Substitutions in a nanobody directed at a beta/gamma crystallin protein

The target is a beta/gamma crystallin 'Greek key' domain-containing protein.

Target sequence: MTSTGMNMMSKHRGSYRMRIYERENFGGQVSELMDDCDNIMDRFRMSNCMSCNVMEGHWLMYEQPQYRGRMMYVRPGEYRNFMHMGSSSMRFMSMRRITDSCY

Starting nanobody, numbered sequentially along the chain: QVQLQESGGGLVQAGGSLRLSCAASGYISSIIETAWYRQAPGKEREFVAAINSGGSTKYADSVKGRFTISRDNAKNTVYLQMNSLKPEDTAVYYCAAISVLLRDVEIYWGQGTQVTVSS

A model of the two together, with the target as the first chain:
Amino acid sequence: MTSTGMNMMSKHRGSYRMRIYERENFGGQVSELMDDCDNIMDRFRMSNCMSCNVMEGHWLMYEQPQYRGRMMYVRPGEYRNFMHMGSSSMRFMSMRRITDSCY
Amino acid sequence: QVQLQESGGGLVQAGGSLRLSCAASGYISSIIETAWYRQAPGKEREFVAAINSGGSTKYADSVKGRFTISRDNAKNTVYLQMNSLKPEDTAVYYCAAISVLLRDVEIYWGQGTQVTVSS
């Protein structure tokens, strides 16, 4: 419900919501985001994000605070871990919205 | 496929300016965001600036007020105007594009352009 709550052509652009979890499989501390976050430790006292549930919007997740390190794109759905192409599971400390059309 | 070509890097004195270009070719209609990242030797790659297809921009705190990202749709080119450059801005600058077609997401990277800021 971020971004003013505008609803135009049913594409739901402008809405952003996700839950982030400290451990894999939605374990540990949970926090909810509707906007960019440059450091989840500062904002939520959460050491990292190892799983998430994206309810609305498309997001970029970054390993380090301040959008540093490797990044992963996520969209609506459940992410019980962040395995990428056979790599070790990633963990994230910052994330930002992709605030355009979500094609 | 999308291909990205960076240009405009070089050597500049502190306080100076440079303008980087990221020219996109191929299937560019699927690009929803173009961004600049940079990586200095021995450091993690970090976000610098992004512009989405609707024209909205975002900047890292370290460059706000000094760098401006913009787009020329006629040339399919995204620019990064870097003013008031500091030695700390020395890095290889990479252009990245997020392409979404149907439900497939691809992130395309340029090869990078070196920016060196000397005193």
């Amino acid at each position: 419900m971020t971004s003013t709550g505008m609803n135009m052509m049913s594409k739901h652009r402008g809405s952003y919501r996700m839950r982030i979890y400290e451990r894999e499989n939605f374990g540990g501390q949970v926090s909810e985001l509707m906007d960019d976050c440059d450091n989840i430790m500062d904002r939520f006292r959460m050491s990292n994000c190892m799983s998430c549930n994206v309810m609305e919007g498309h997001w970029l997740m970054y390993e380090q605070p301040q959008y540093r390190g490797r990044m992963m794109y996520v969209r609506p759905g459940e992410y019980r871990n962040f395995m990428h192409m056979g790599s070790s599971s990633m963990r994230f400390m910052s994330m930002r919205r992709i605030t355009d059309s979500c094609y | 496929q999308v291909q990205l070509q960076e240009s405009g890097g070089g050597l500049v004195q502190a306080g100076g300016s440079l303008r980087l270009s990221c020219a996109a070719s191929g299937y560019i209609s699927s690009i929803i965001e173009t961004a600049w990242y940079r990586q200095a030797p021995g450091k993690e790659r970090e976000f610098v600036a992004a512009i989405n297809s609707g024209g909205s921009t975002k900047y890292a705190d370290s460059v706000k007020g000094r760098f401006t990202i913009s787009r020329d749709n006629a040339k399919n080119t995204v620019y990064l105007q870097m003013n008031s450059l500091k030695p700390e801005d020395t890095a290889v600058y990479y252009c990245a594009a997020i392409s979404v077609l149907l439900r497939d997401v691809e992130i395309y990277w340029g090869q990078g352009t070196q920016v060196t800021v000397s005193s």

All structures and outcomes described here come from computation and were not measured experimentally.

Round 1 combines K58Y in CDR2 with V100M in CDR3. Against the starting design, the pair is predicted to leave a far poorer binder. Before the change, binder Lys58 forms a salt bridge with target Asp36 and rests against target Tyr67 and Arg96, while binder Val100 only grazes target Tyr73. The variant cannot be placed reliably on the target. Loss of the lysine's charge is a plausible cause, but this round does not separate the two substitutions.

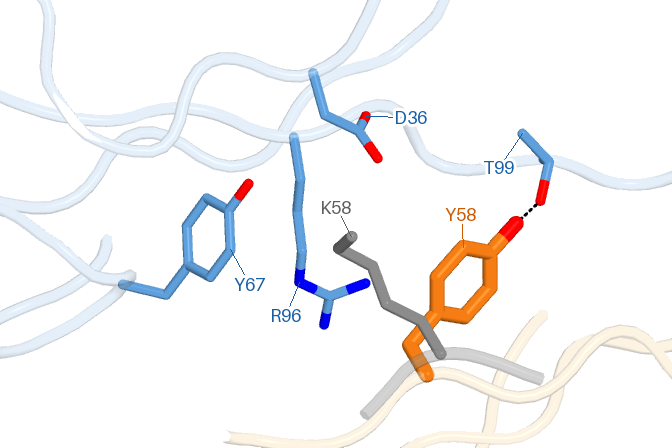
K58Y beside target Asp36, Tyr67, Arg96 and Thr99, with the old side chain gray, the new one orange and target residues blue. Only one of the repeated predictions is pictured each time, with dashes for its possible hydrogen bonds; the text follows the consensus of the predictions, so the two can differ.

In round 2, following V100S, the target is expected to be bound better than by the starting design. The serine lies against target Tyr103, replacing the valine's marginal contact with Tyr73. Binder Glu44 also gains contact with target Gly69, and binder Ile98 with the target's own Ile98, suggesting that the interface settles differently. This variant becomes the parent, the design on which further substitutions are made.

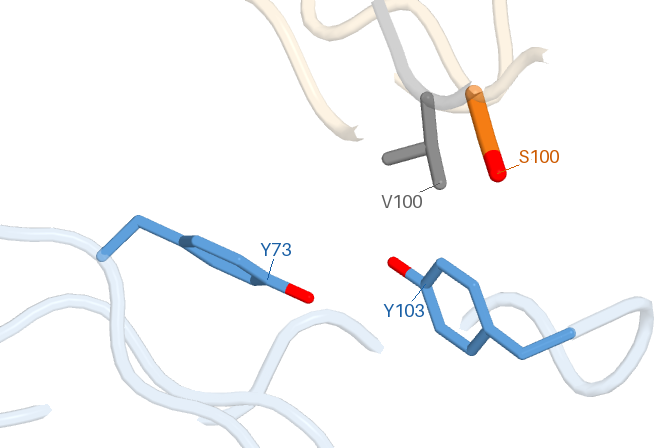
V100S with target Tyr73 and Tyr103.

Modeling in round 3 suggests that E33I in CDR1 greatly loosens binding relative to the parent. Binder Glu33 forms a salt bridge with target Arg96, and the variant has no dependable binding orientation. Isoleucine offers the arginine neither charge nor hydrogen bonds, which probably accounts for the loss. Glu33 is retained.

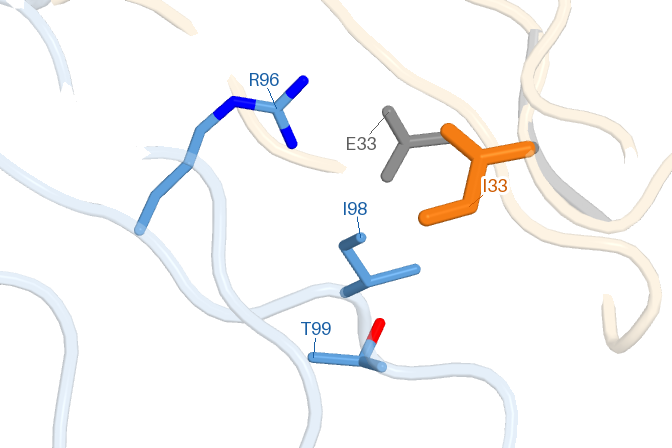
E33I, superimposed on the parent's pose, with target Arg96, Ile98 and Thr99.

Against the parent, K58N in round 4 is predicted to give a much poorer binder. No reliable complex emerges. Asparagine is short and neutral, so it probably reproduces neither the lysine's salt bridge to target Asp36 nor its packing along Tyr67 and Arg96. The parent is unchanged.

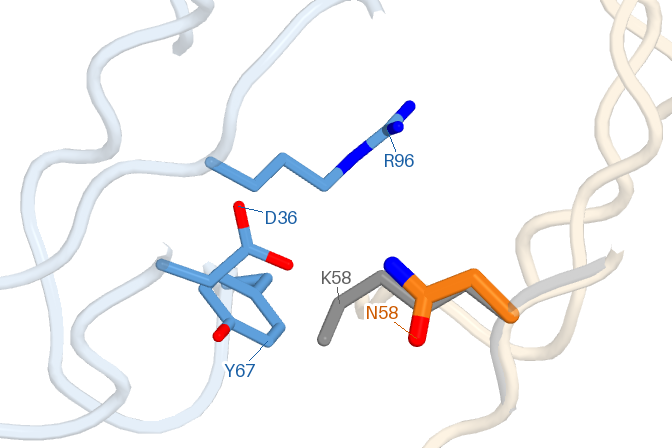
K58N, superimposed on the parent's pose, with target Asp36, Tyr67 and Arg96.

Following K58Y alone in round 5, the target is expected to be bound far worse than by the parent. The binder's placement is again uncertain. An aromatic ring apparently cannot replace a flexible, positive side chain opposite target Asp36, and this substitution could by itself explain round 1. Lys58 stays.

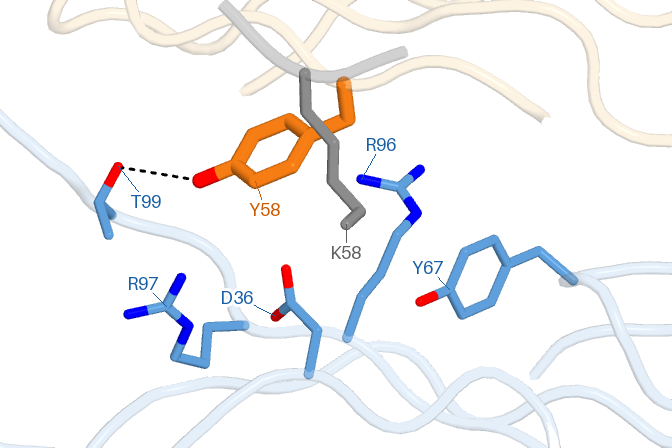
K58Y with target Asp36, Tyr67, Arg96, Arg97 and Thr99.

The modeled complex in round 6 suggests that S100M and R103G, both in CDR3, together tighten binding greatly. Binder Met100 packs against target His58, whereas the serine lay against target Tyr103. Binder Arg103 has no consistent partner in the parent, and the glycine replacing it lightly brushes target His58, Tyr73 and Arg75. The gain comes although binder Ile32 loses target Tyr103 and binder Glu46 loses its salt bridge to target Arg68. Methionine's reach and glycine's flexibility may both help the loop fit, and both are carried forward.

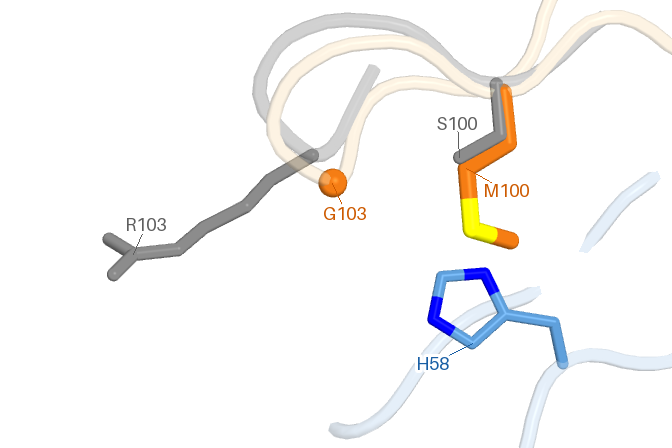
S100M and R103G with target His58, the previous binder superimposed on the new pose.

In round 7, V105L in CDR3 is predicted to leave binding about the same as the parent's. Both side chains sit against target Tyr73, so the extra carbon seems to be accommodated without adding anything useful. Val105 is kept.

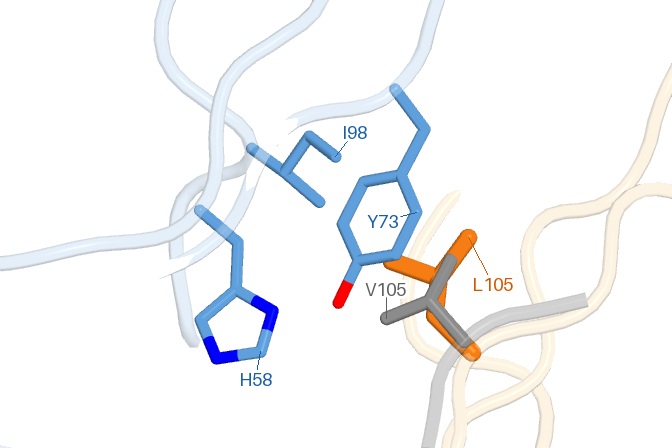
V105L with target His58, Tyr73 and Ile98.

Following I107M in CDR3 in round 8, predicted binding is far weaker than the parent's. Either residue contacts target Met71, and the variant even restores the salt bridge from binder Glu46 to target Arg68 and adds a hydrogen bond from the binder's Gly103 backbone to target Arg75. The contacts do not explain the loss, though the stiffer isoleucine may fit Met71 more closely. The substitution is dropped.

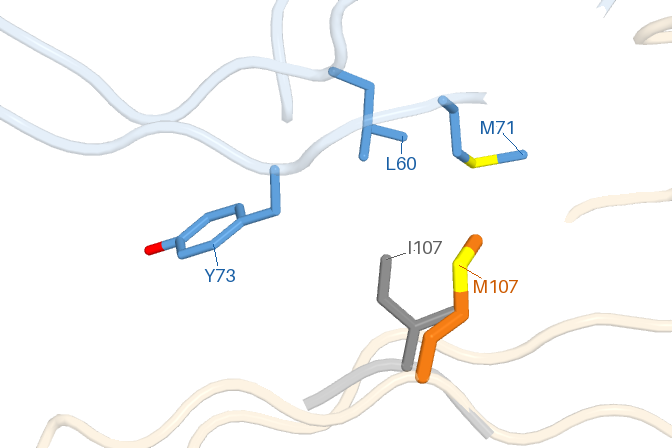
I107M with target Leu60, Met71 and Tyr73.

The round 9 model suggests that S30W in CDR1 loosens binding compared with the parent. Neither residue touches the target consistently, and the only added contact is a hydrogen bond from the binder's Gly103 backbone to target Arg75. The cause is therefore unclear, and Ser30 remains.

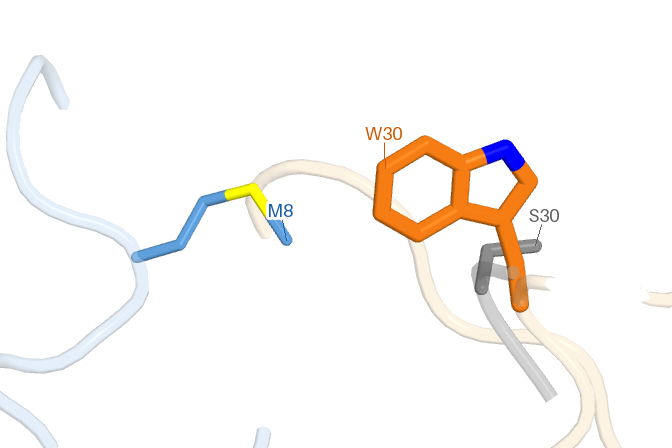
S30W with target Met8.

Against the parent, I98L in CDR3 is predicted to make a better binder in round 10. Leucine keeps the hydrophobic contact with target Ile98, and the backbone of binder Val105 gains a hydrogen bond to target Tyr73. Moving the side chain's branch point outward may let CDR3 lie more favorably on this surface. Leu98 joins the parent.

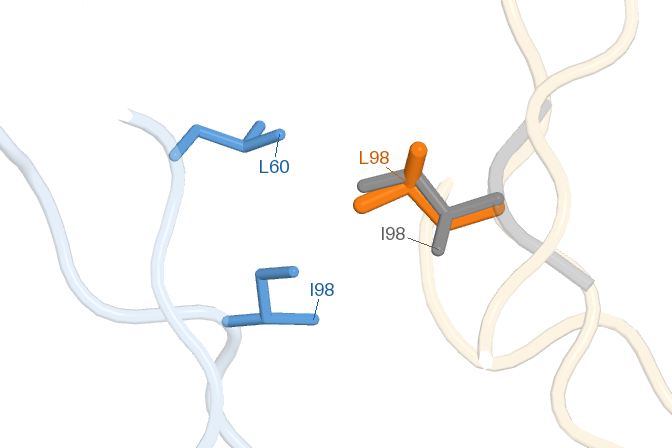
I98L with target Leu60 and Ile98.

Following M100V in round 11, the target is expected to be bound far worse than by the parent. Binder Met100 reaches target His58, but valine finds no lasting partner. The hydrogen bond from binder Val105 to target Tyr73 disappears, and binder Ile32 shifts from target Ile98 to Tyr103. Added polar contacts with target Arg68 and Thr99 do not compensate. Valine appears too short, which supports a role for methionine in round 6 without excluding one for glycine. Met100 is retained.

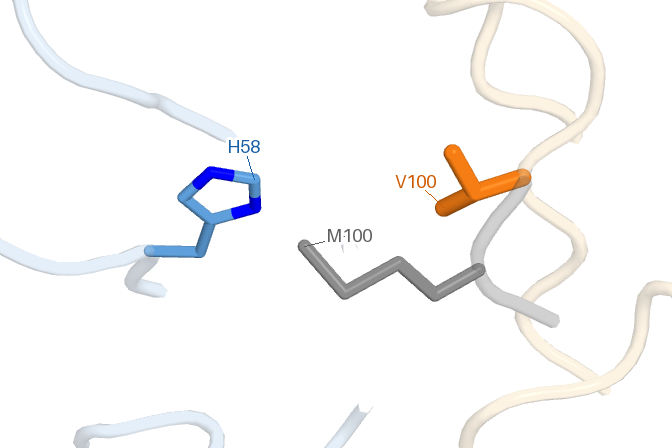
M100V with target His58.

Modeling in round 12 suggests that E33D with M100H sharply loosens binding relative to the parent. The variant gives no trustworthy complex. Aspartate keeps the charge of binder Glu33 but may fall short of target Arg96, while the more polar histidine may not match methionine against target His58. Either could be responsible, and neither is adopted.

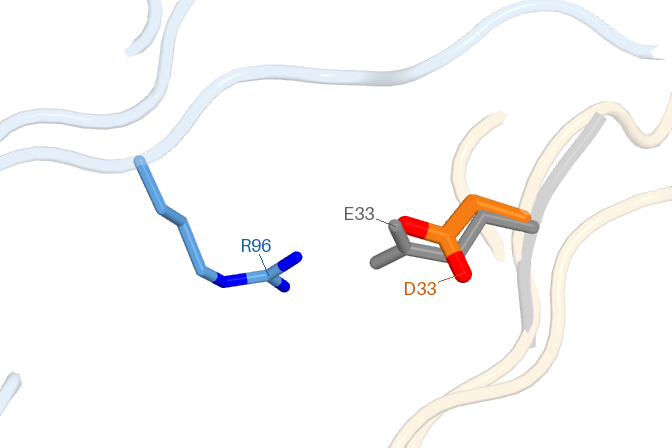
E33D, superimposed on the parent's pose, with target Arg96.

In round 13, I107L is predicted to leave a far poorer binder than the parent. Leucine still meets target Met71, but binder Val105 loses its backbone hydrogen bond to target Tyr73. Binder Glu46 regains its salt bridge to target Arg68, and binder Lys58 adds packing against target Asp36. Together with round 8, this suggests that isoleucine's particular shape matters beyond its hydrophobicity. Ile107 stays.

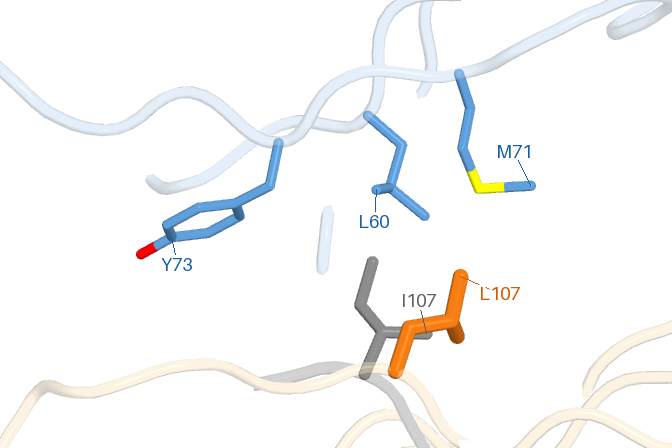
I107L with target Leu60, Met71 and Tyr73.

Following S53T in CDR2 in round 14, the target is expected to be bound about as well as by the parent. Threonine preserves the hydroxyl group and the hydrogen bond to target Ser101. Binder Asn52 gains a hydrogen bond to the backbone of target Thr99, with no evident benefit. The parent keeps Ser53.

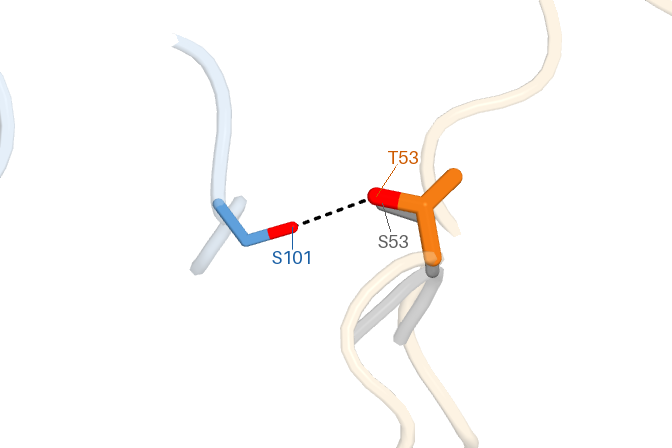
S53T with target Ser101.

The modeled complex in round 15 suggests that A50W in CDR2 loosens binding versus the parent. Alanine scarcely reaches target Arg96, whereas tryptophan lies against it. However, binder Phe47 and Lys58 both lose their packing against that arginine, and Lys58 also loses target Tyr67. The large ring seems to displace more useful contacts than it supplies, and Ala50 remains.

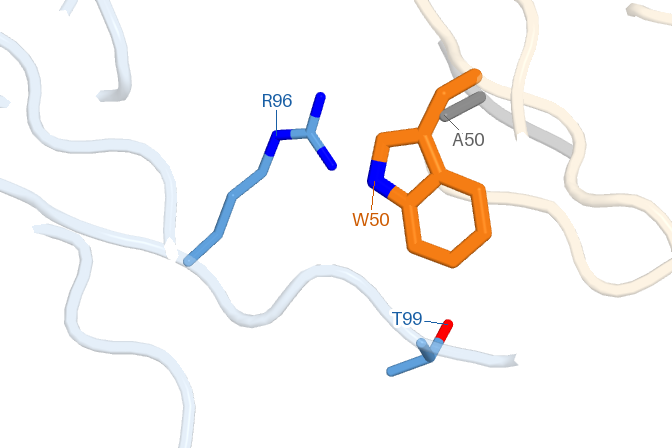
A50W with target Arg96 and Thr99.

Against the parent, G54R in CDR2 with L98Y in CDR3 is predicted to give a poorer binder in round 16. Binder Gly54 only skims target Ser101, while the arginine contacts target Asp100 without forming a salt bridge. Binder Tyr98 rests on target Leu60 instead of Ile98. Added bulk at either site could be the cause, and both substitutions are discarded.

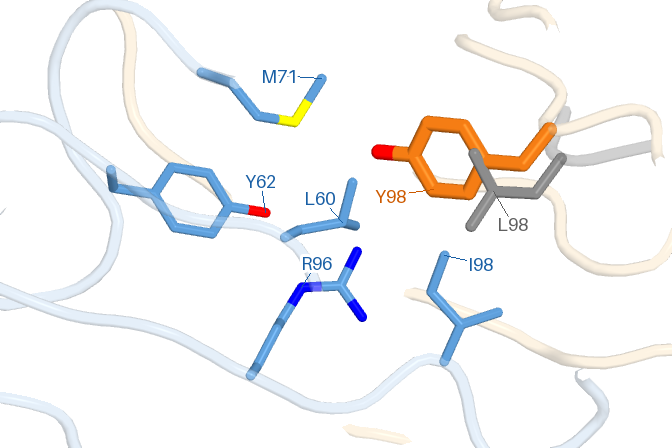
L98Y with target Leu60, Tyr62, Met71, Arg96 and Ile98.

Following S53T and L98W in round 17, predicted binding is far weaker than the parent's. The variant cannot be positioned with confidence. Because S53T alone makes little difference in the same parent, tryptophan is the likely cause, perhaps being too large for the space leucine occupies against target Ile98. The parent stands.

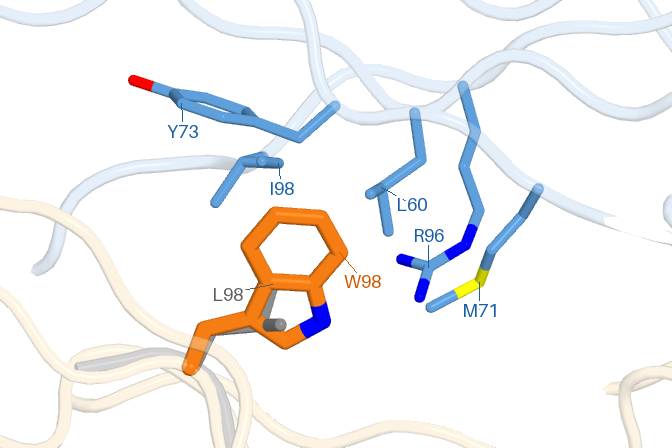
L98W, superimposed on the parent's pose, with target Leu60, Met71, Tyr73, Arg96 and Ile98.

The round 18 model suggests that V105W greatly loosens binding compared with the parent. Tryptophan still packs against target Tyr73 but loses valine's backbone hydrogen bond to it. Binder Leu98 and Met100 now also touch Tyr73, while binder Ile32 leaves target Ile98. The bulky ring probably disturbs the seating of CDR3, and Val105 is retained.

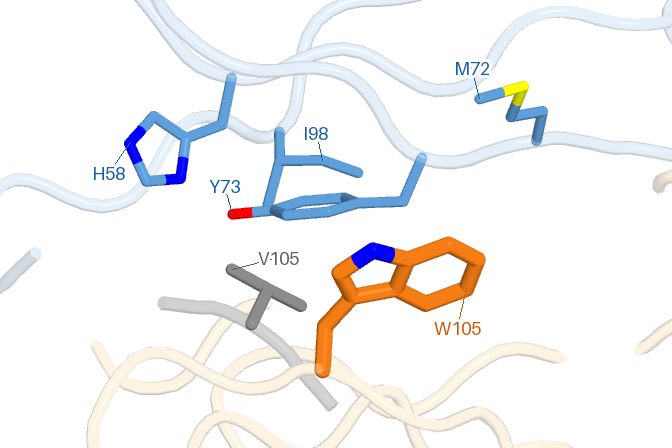
V105W with target His58, Met72, Tyr73 and Ile98.

In round 19, G54P in CDR2 with D104E in CDR3 is predicted to leave a poorer binder than the parent. Proline trades glycine's faint contact with target Ser101 for packing against Asp100, and glutamate preserves aspartate's salt bridge to target Arg75. Binder Ile32 and Asn52 gain contacts with target Asp100 and Thr99, respectively, but binder Val105 loses its hydrogen bond to target Tyr73. Either the rigid proline or the longer acid could shift its loop, and neither is kept.

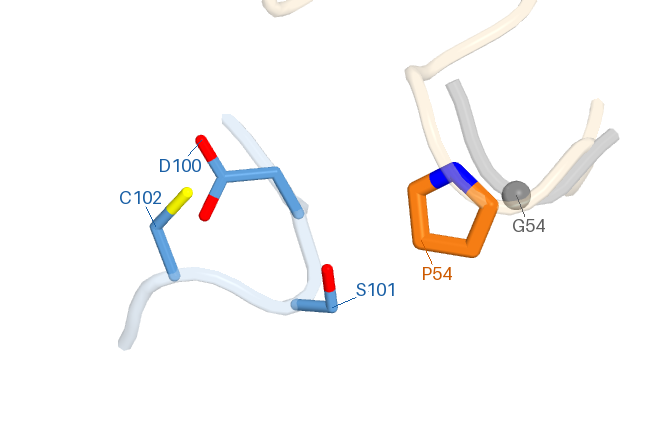
G54P with target Asp100, Ser101 and Cys102.

The best design overall is that of round 10, which differs from the start by I98L, V100M and R103G. Its interface is modeled with confidence, and it is predicted to bind far better than the starting nanobody.

Final sequence: QVQLQESGGGLVQAGGSLRLSCAASGYISSIIETAWYRQAPGKEREFVAAINSGGSTKYADSVKGRFTISRDNAKNTVYLQMNSLKPEDTAVYYCAALSMLLGDVEIYWGQGTQVTVSS

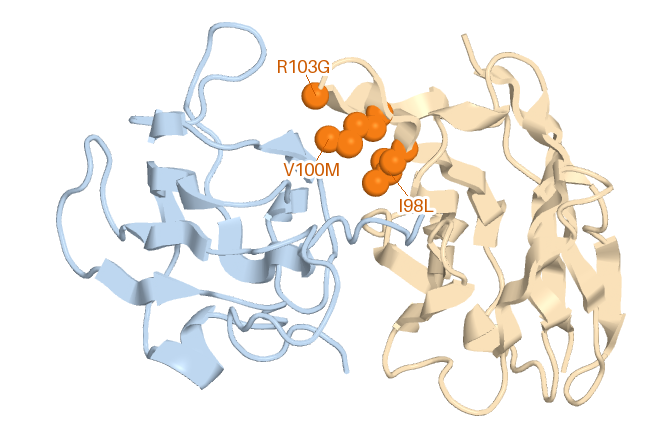
The whole final complex, with the target pale blue, the binder pale orange and side chains that differ from the start as orange spheres.

The predictions favor a binder that meets the target's charges with long, oppositely charged side chains: Glu33 for target Arg96 and Lys58 for target Asp36. In CDR3 they favor nonaromatic hydrophobic residues of particular shapes, namely Leu98 against target Ile98, Met100 against His58, valine or leucine at 105 against Tyr73, and Ile107 against Met71. Binder Gly103 accompanies these, though its separate contribution is unknown, and either serine or threonine at binder position 53 suits target Ser101.

The modeled interface also relies on positions that were never varied. Binder framework residues Tyr37, Phe47 and Trp109 set aromatic rings against target Tyr62, Tyr67, Met71 and Arg96, while binder Arg45 and Phe47 pair backbone to backbone with target Gly69 and Tyr67. The predictions disfavor removing the binder's charge at 33 or 58, valine at 100, leucine or methionine at 107, and tryptophan at 30, 50, 105 and probably 98.